Client: The target is a phosphohistidine phosphatase from Planctomycetota: MELFVIRHAKAADRDPEQWPDDSLRPLTREGAREFERVARRVGKWRPGVDMVLSSGWLRAWDTARILQAHAGWPKPARTKLLEGSDAGSVAAIAAFIAEQPVVARIAIVGHEPVLGHLVSALVSSNSGLRLDLRKGSVAWLRGAPGAMELCGLLVPAMLRTR

The starting nanobody, numbered sequentially along its chain, is: QVQLVESGGGVVQAGGSLRLSCAASGSLSDLDMAAWYRQAPGNVRRLVAAIFSEDGTTNYEDSVRGRFTISRDNAENTVSLQMNSLKPEDTAIYYCNVFYLYSSSSPILSSWGQGTQVTVSS

This is the structural model for those sequences.
Amino acid sequence: MELFVIRHAKAADRDPEQWPDDSLRPLTREGAREFERVARRVGKWRPGVDMVLSSGWLRAWDTARILQAHAGWPKPARTKLLEGSDAGSVAAIAAFIAEQPVVARIAIVGHEPVLGHLVSALVSSNSGLRLDLRKGSVAWLRGAPGAMELCGLLVPAMLRTR
Amino acid sequence: QVQLVESGGGVVQAGGSLRLSCAASGSLSDLDMAAWYRQAPGNVRRLVAAIFSEDGTTNYEDSVRGRFTISRDNAENTVSLQMNSLKPEDTAIYYCNVFYLYSSSSPILSSWGQGTQVTVSS
């Protein structure tokens, strides 16, 4: 299988007065523009995925919509599976991935630290790989869950224009 | 499908230089971009430098800017990292990552090598 593990793009700073419900905290205009560049590159490398799943939190959801618009990927679906922030979330996401067809090509959009821990759970234990995904980063994995390989890591800083 | 081999690592004194090389088993003609990452023991893998095939544009992590130079040699099928003015903080395993444009007839997935150890002693 192929799995794209994607952390939402740069969002506005936490502000309990402006966003008492933190799930409504939006992407910055700069974060959205930066992620459009990421999405266009990913679309050139892998134009087709079978499904895009996202946290329903606005910053993740809008990141997934940018993938639809600029990578040409399928319309995203919301899932509460990607909204959690604890160790139970990592195990639940890993179990879901393990239930998918071996030929599936899946993108997930979510939050740290869960995504970094998920990548560690999905890759071979002897890989030595450790990740904390920067906002707007894409980790591209291939193989069977528990023995996946990291094919590529795209960080927004790679695409910065001067 | 494409195998990558990093080489050129070793032990060097602070202030010294090393040149890392990343050799591909296949052609780099369809390469869109390449990057070097590094991972120190117990730390996360982080970007060092990237190069675009289209125009040779480069980007560097701030701590290496002006000391490291990423380059590409299509004739040799290699991506290189020239590392000058090395510091103990540069001690890590260095990994090459390459990204290909999609081809429906013979898709080439992105690839990583095994890494090469760089150790900078004071």

Where does it sit?

Consultant: Across target strands bearing Trp140 and Leu150 to Leu153, helices bearing Arg41, Lys44, Trp45 and Met158, and nearby loops. The complexes are computer models, so every structure and outcome is a prediction, not a measurement. Each round is compared with the reference, the best design so far.

Client: Is the p.Ser29Phe/p.Phe99Ile variant worse at binding than the starting design?

Consultant: No, it's predicted to be better, and becomes the reference. Binder position 29, in CDR1, makes no lasting contact either way. In CDR3, Ile99 keeps Phe99's contact with target Trp45 but loses Gly152 and Leu153, while binder Glu54 gains a salt bridge to Lys44. Neither change can be credited alone.

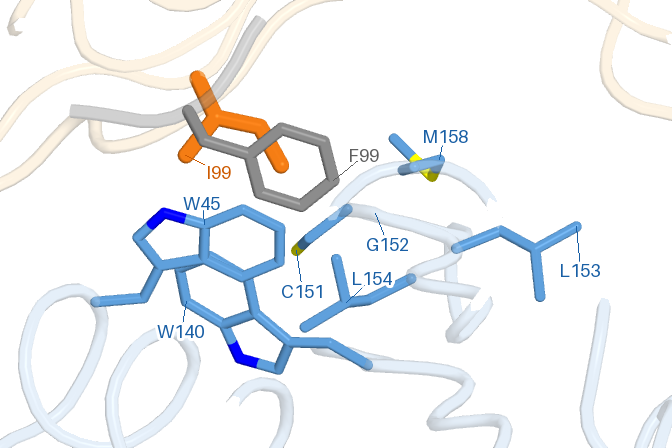
The p.Phe99Ile change near target Trp45, Gly152 and Leu153, with the old side chain gray, the new one orange and target residues blue. Dashes in these pictures mark polar contacts in a single prediction; the text goes by what most predictions agree on, which may be fewer bonds.

Client: Is p.Ile99Leu favourable for binding?

Consultant: No, it's predicted to be strongly unfavourable. Leucine keeps target Trp45 and adds Trp140 and Gly152, so the contacts don't explain the loss.

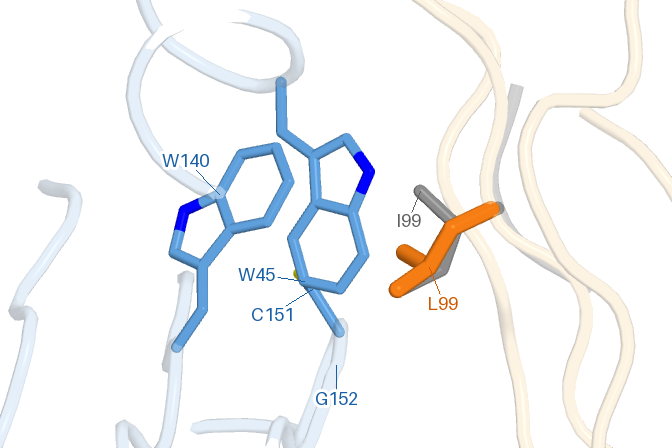
The p.Ile99Leu change with target Trp45, Trp140 and Gly152.

Client: Does p.Asn97Ala compromise binding?

Consultant: Yes, severely, in the prediction. The amide of Asn97, in CDR3, hydrogen-bonds to the backbone of target Cys151. Alanine cannot, which may be why the variant can't be placed reliably.

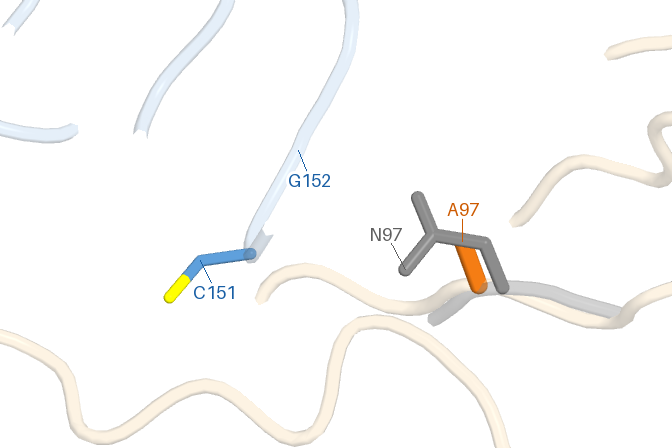
The p.Asn97Ala change with target Cys151 and Gly152.

Client: Would p.Asp32Glu/p.Ile99Gly raise or lower binding?

Consultant: Lower it sharply, the prediction says. Asp32, in CDR1, forms a salt bridge with target Arg41 and a hydrogen bond to Trp45. Glycine removes the binder's hydrophobic side chain at 99, a plausible cost, but the variant's position is uncertain and either change could be responsible.

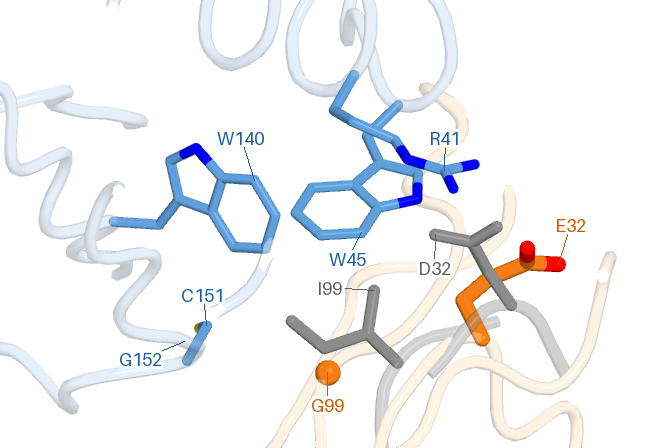
The p.Asp32Glu/p.Ile99Gly changes with target Arg41, Trp45 and Trp140.

Client: Is p.Asp32Glu/p.Ser110Asn worse than the reference?

Consultant: Yes, it's predicted to be far worse. Glu32 preserves the bonds to target Arg41 and Trp45, whereas Asn110, in CDR3, loses serine's hydrogen bond to the Cys151 backbone. Binder Trp112 loses its bond there too. That suggests position 110, without clearing Glu32.

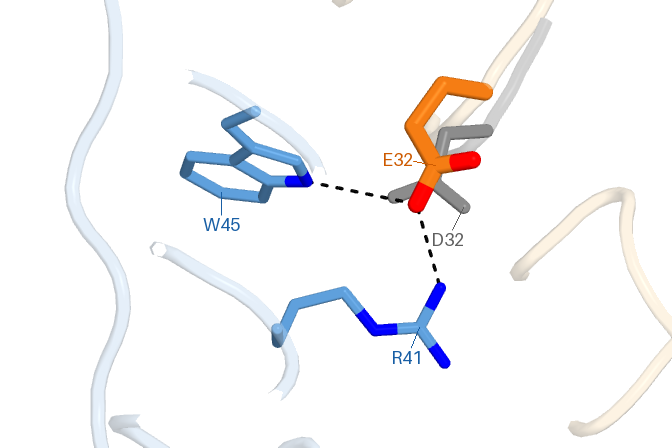
The p.Asp32Glu change with target Arg41 and Trp45.

Client: Is p.Asn97Met a favourable change?

Consultant: No, the modelled effect is very unfavourable. Methionine gives up the bond to target Cys151 and only grazes Leu153. Alongside the alanine result, this suggests that the polar amide matters more than filling space.

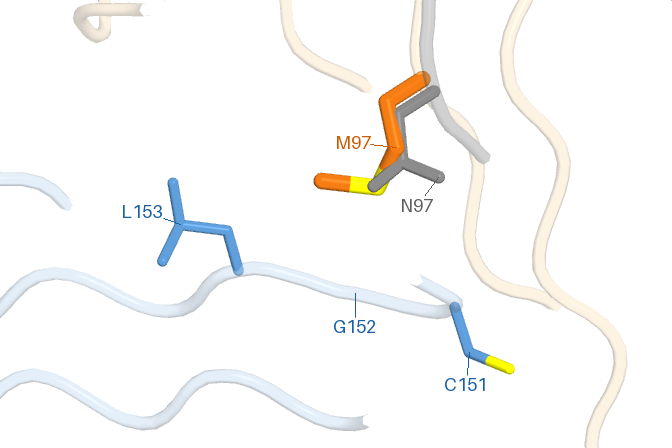
The p.Asn97Met change with target Cys151, Gly152 and Leu153.

Client: Does p.Asp32Gly/p.Asn59Thr compromise binding?

Consultant: Yes, predicted binding falls steeply, and no dependable placement emerges. Glycine removes the charge facing target Arg41. The shorter threonine may miss the hydrogen bond from Asn59, in CDR2, to the target's Met158 backbone. Their effects can't be separated.

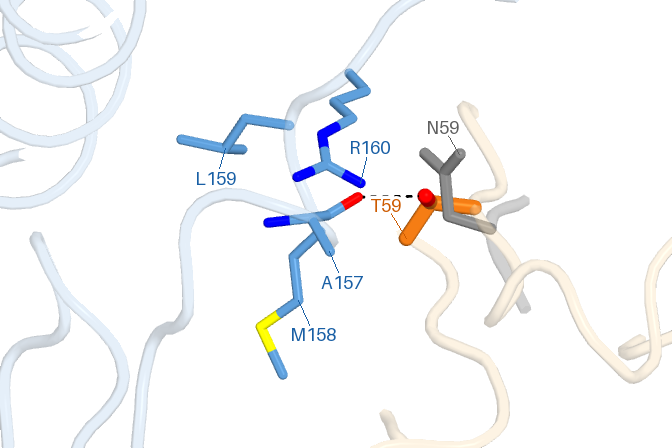
The p.Asn59Thr change with target Met158, Leu159 and Arg160.

Client: Would p.Tyr102Pro/p.Leu109Asp raise or lower binding?

Consultant: It's expected to raise it, so both CDR3 changes enter the reference. Pro102 rests against target Trp45, whereas tyrosine lay against Pro47. Asp109 loses leucine's contact with Trp140 and finds no regular partner, while binder Asn59 adds a bond to the Arg160 backbone. Proline may stiffen the loop and aspartate may suit this basic surface, but neither is isolated.

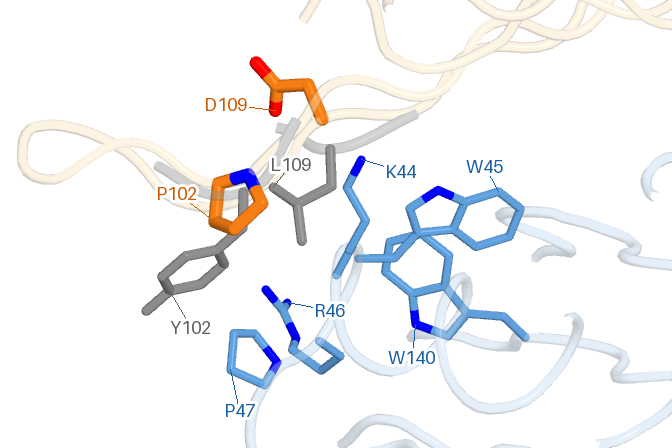
The p.Tyr102Pro/p.Leu109Asp changes with target Trp45, Pro47 and Trp140.

Client: Is p.Ile99Met worse than the reference?

Consultant: No, they're predicted to be comparable, and Ile99 stays. Both side chains now lie against target Trp45 and Trp140, so flexible methionine seems an adequate substitute.

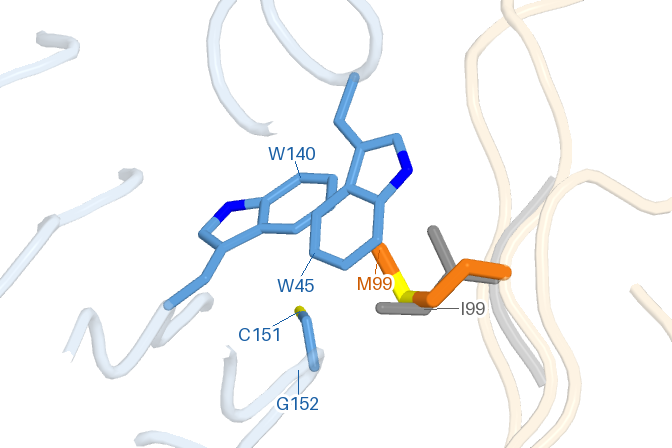
The p.Ile99Met change with target Trp45 and Trp140.

Client: Is p.Ala50Lys/p.Thr58Leu favourable?

Consultant: No, it's computed to be highly unfavourable, with the binder's position left unresolved. Both sit in CDR2, where Ala50 nestles against target Met158 and Thr58 has no consistent partner. A long, charged lysine probably suits that hydrophobic spot poorly, though Leu58 may contribute.

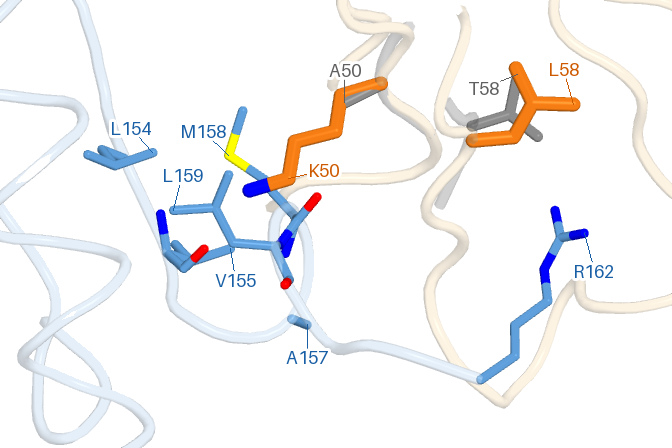
The p.Ala50Lys/p.Thr58Leu changes laid onto the earlier design's pose, with target Val155, Met158 and Leu159.

Client: Does p.Leu101Asp compromise binding?

Consultant: No, it's a predicted improvement and is carried forward. In CDR3, Asp101 gives up leucine's contact with target Lys44 and makes no persistent one itself. However, binder Asp32 and Ile108 now meet Lys44, and Ile108's backbone hydrogen-bonds to Arg46. The benefit may come from loop rearrangement or longer-range attraction to the basic surface.

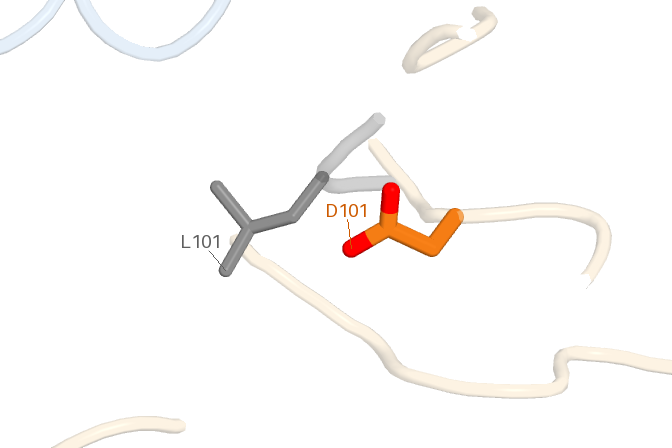
The p.Leu101Asp change, with the old binder laid onto the new pose and no target residue close enough to draw.

Client: Would p.Ala35Pro/p.Ser110Ala raise or lower binding?

Consultant: Lower it greatly, by prediction. Pro35, in CDR1, meets target Met158 more fully than alanine does, but could distort the binder's backbone. Ala110 still touches Cys151 but lacks the hydroxyl to bond with it. Binder Ile108 also loses Lys44 and Trp45. Either change could be the cause.

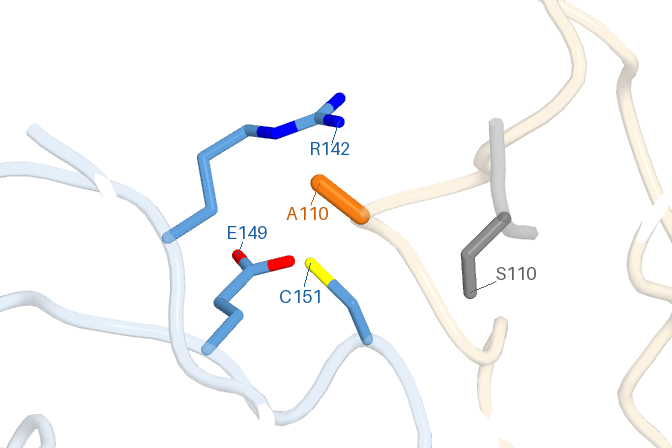
The p.Ser110Ala change, with the old binder laid onto the new pose, near target Arg142 and Cys151.

Client: Is p.Asn59Gly/p.Ile108Thr worse than the reference?

Consultant: Yes, far worse in the model. Gly59 loses the bonds to the target's Met158 and Arg160 backbone. The smaller, polar Thr108 leaves Lys44, Trp45 and Arg46, and just brushes Arg142. The binder shifts and Asn97 loses Cys151, perhaps because two anchors go at once.

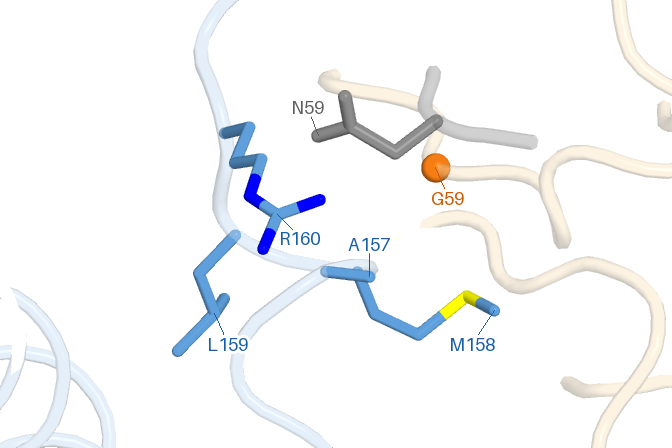
The p.Asn59Gly change with target Met158 and Arg160.

Client: Is p.Ile99Leu favourable in the present reference?

Consultant: No, it's again predicted to be strongly unfavourable. This time leucine keeps target Trp45 but loses Trp140, and binder Ile108 loses Lys44 and Trp45. Leucine fares poorly with more contacts or fewer, so side-chain shape may matter more than hydrophobicity alone.

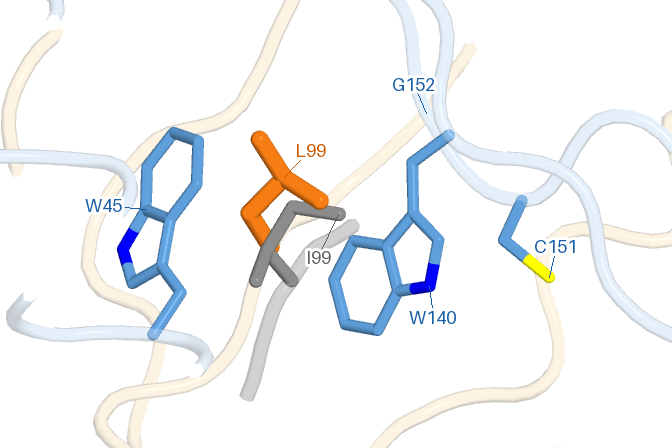
The p.Ile99Leu change with target Trp45, Trp140 and Cys151.

Client: Does p.Asp32Arg/p.Pro107Ser compromise binding?

Consultant: Yes, the predicted loss is large. Arg32 forfeits aspartate's salt bridges to target Arg41 and Lys44 and its bond to Trp45. Charge repulsion is a likely cause, although Ser107 loses proline's light touch on Arg46 and might loosen CDR3.

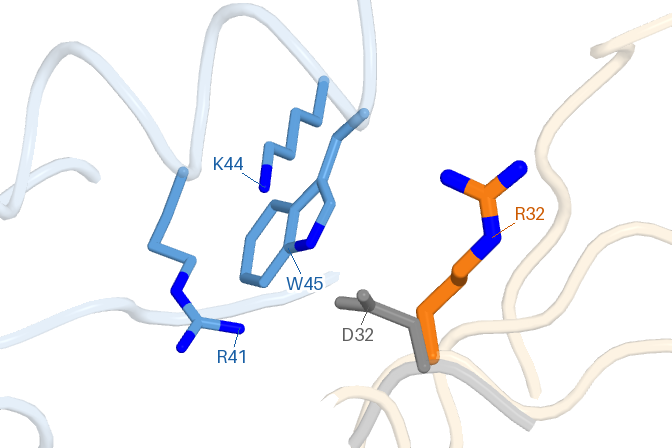
The p.Asp32Arg change with target Arg41, Lys44 and Trp45.

Client: Would p.Ala35Trp/p.Ser110Tyr raise or lower binding?

Consultant: It's expected to lower it drastically, and the modelled placement is unreliable. Large rings replace small binder residues beside target Met158 and Cys151, so crowding at either spot is plausible.

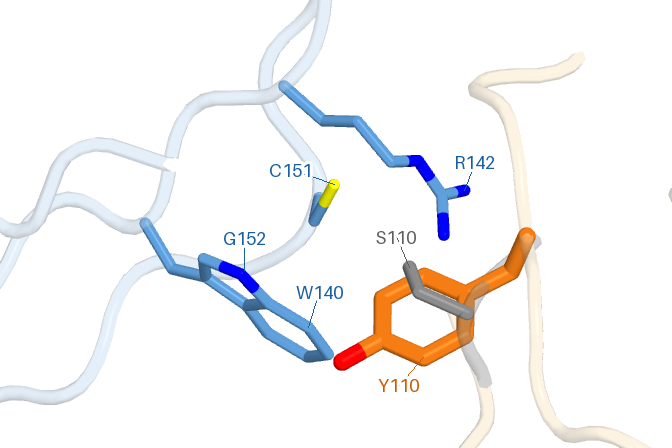
The p.Ser110Tyr change laid onto the earlier design's pose, with target Trp140, Arg142 and Cys151.

Client: Is p.Ala35Trp/p.Asn59Glu worse than the reference?

Consultant: Yes, it's predicted to be far worse, again without a trustworthy arrangement. Trp35 may crowd target Met158, and Glu59 lacks the amide that can donate hydrogen bonds to the target's backbone. Neither is tested alone.

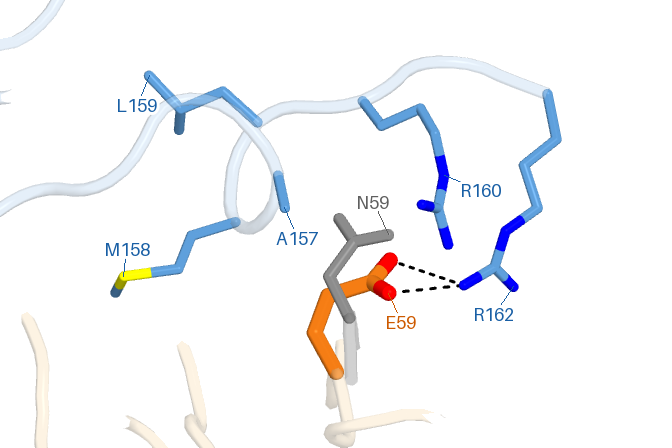
The p.Asn59Glu change with target Met158, Arg160 and Arg162.

Client: Which design is best overall?

Consultant: The one carrying p.Ser29Phe/p.Phe99Ile/p.Leu101Asp/p.Tyr102Pro/p.Leu109Asp. It is predicted to bind far better than the start, with a confidently modelled interface in which binder Asp109 now forms a salt bridge with target Arg142.

Its sequence is: QVQLVESGGGVVQAGGSLRLSCAASGSLFDLDMAAWYRQAPGNVRRLVAAIFSEDGTTNYEDSVRGRFTISRDNAENTVSLQMNSLKPEDTAIYYCNVIYDPSSSSPIDSSWGQGTQVTVSS

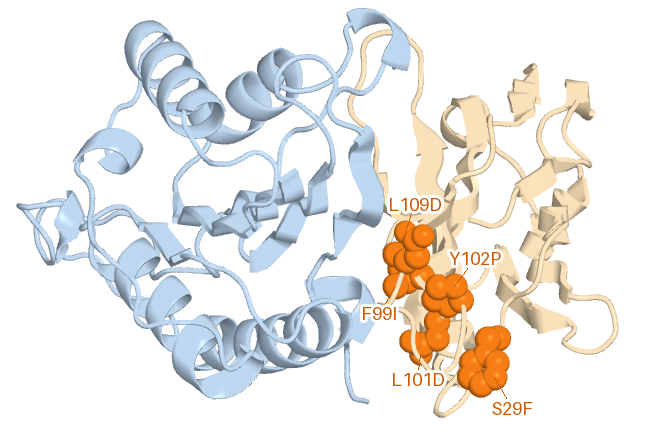
The whole final complex, with the target pale blue, the binder pale orange and side chains differing from the start as orange spheres.

Client: So what does this target want from a binder?

Consultant: The predictions favour hydrogen bonds to its backbone: Asn97 and Ser110 to Cys151, and Asn59 to Met158 and Arg160. They favour hydrophobic cover for target Trp45 from isoleucine or methionine at 99 and from Ile108, and for Met158 from Met33, Ala50 and Phe52. Acidic residues suit the basic patches, with Asp32 facing Arg41 and Lys44, Asp109 facing Arg142, and Asp101 helping without direct contact. Framework residues Tyr37, Val44, Arg45, Leu47 and Trp112 also carry the interface, though none is varied.

The clearest things to avoid are leucine at binder position 99 and loss of the amide at 97. Paired changes argue less firmly against positive charge at 32 or 50, proline or bulk at 35, and replacing Asn59, Ile108 or Ser110.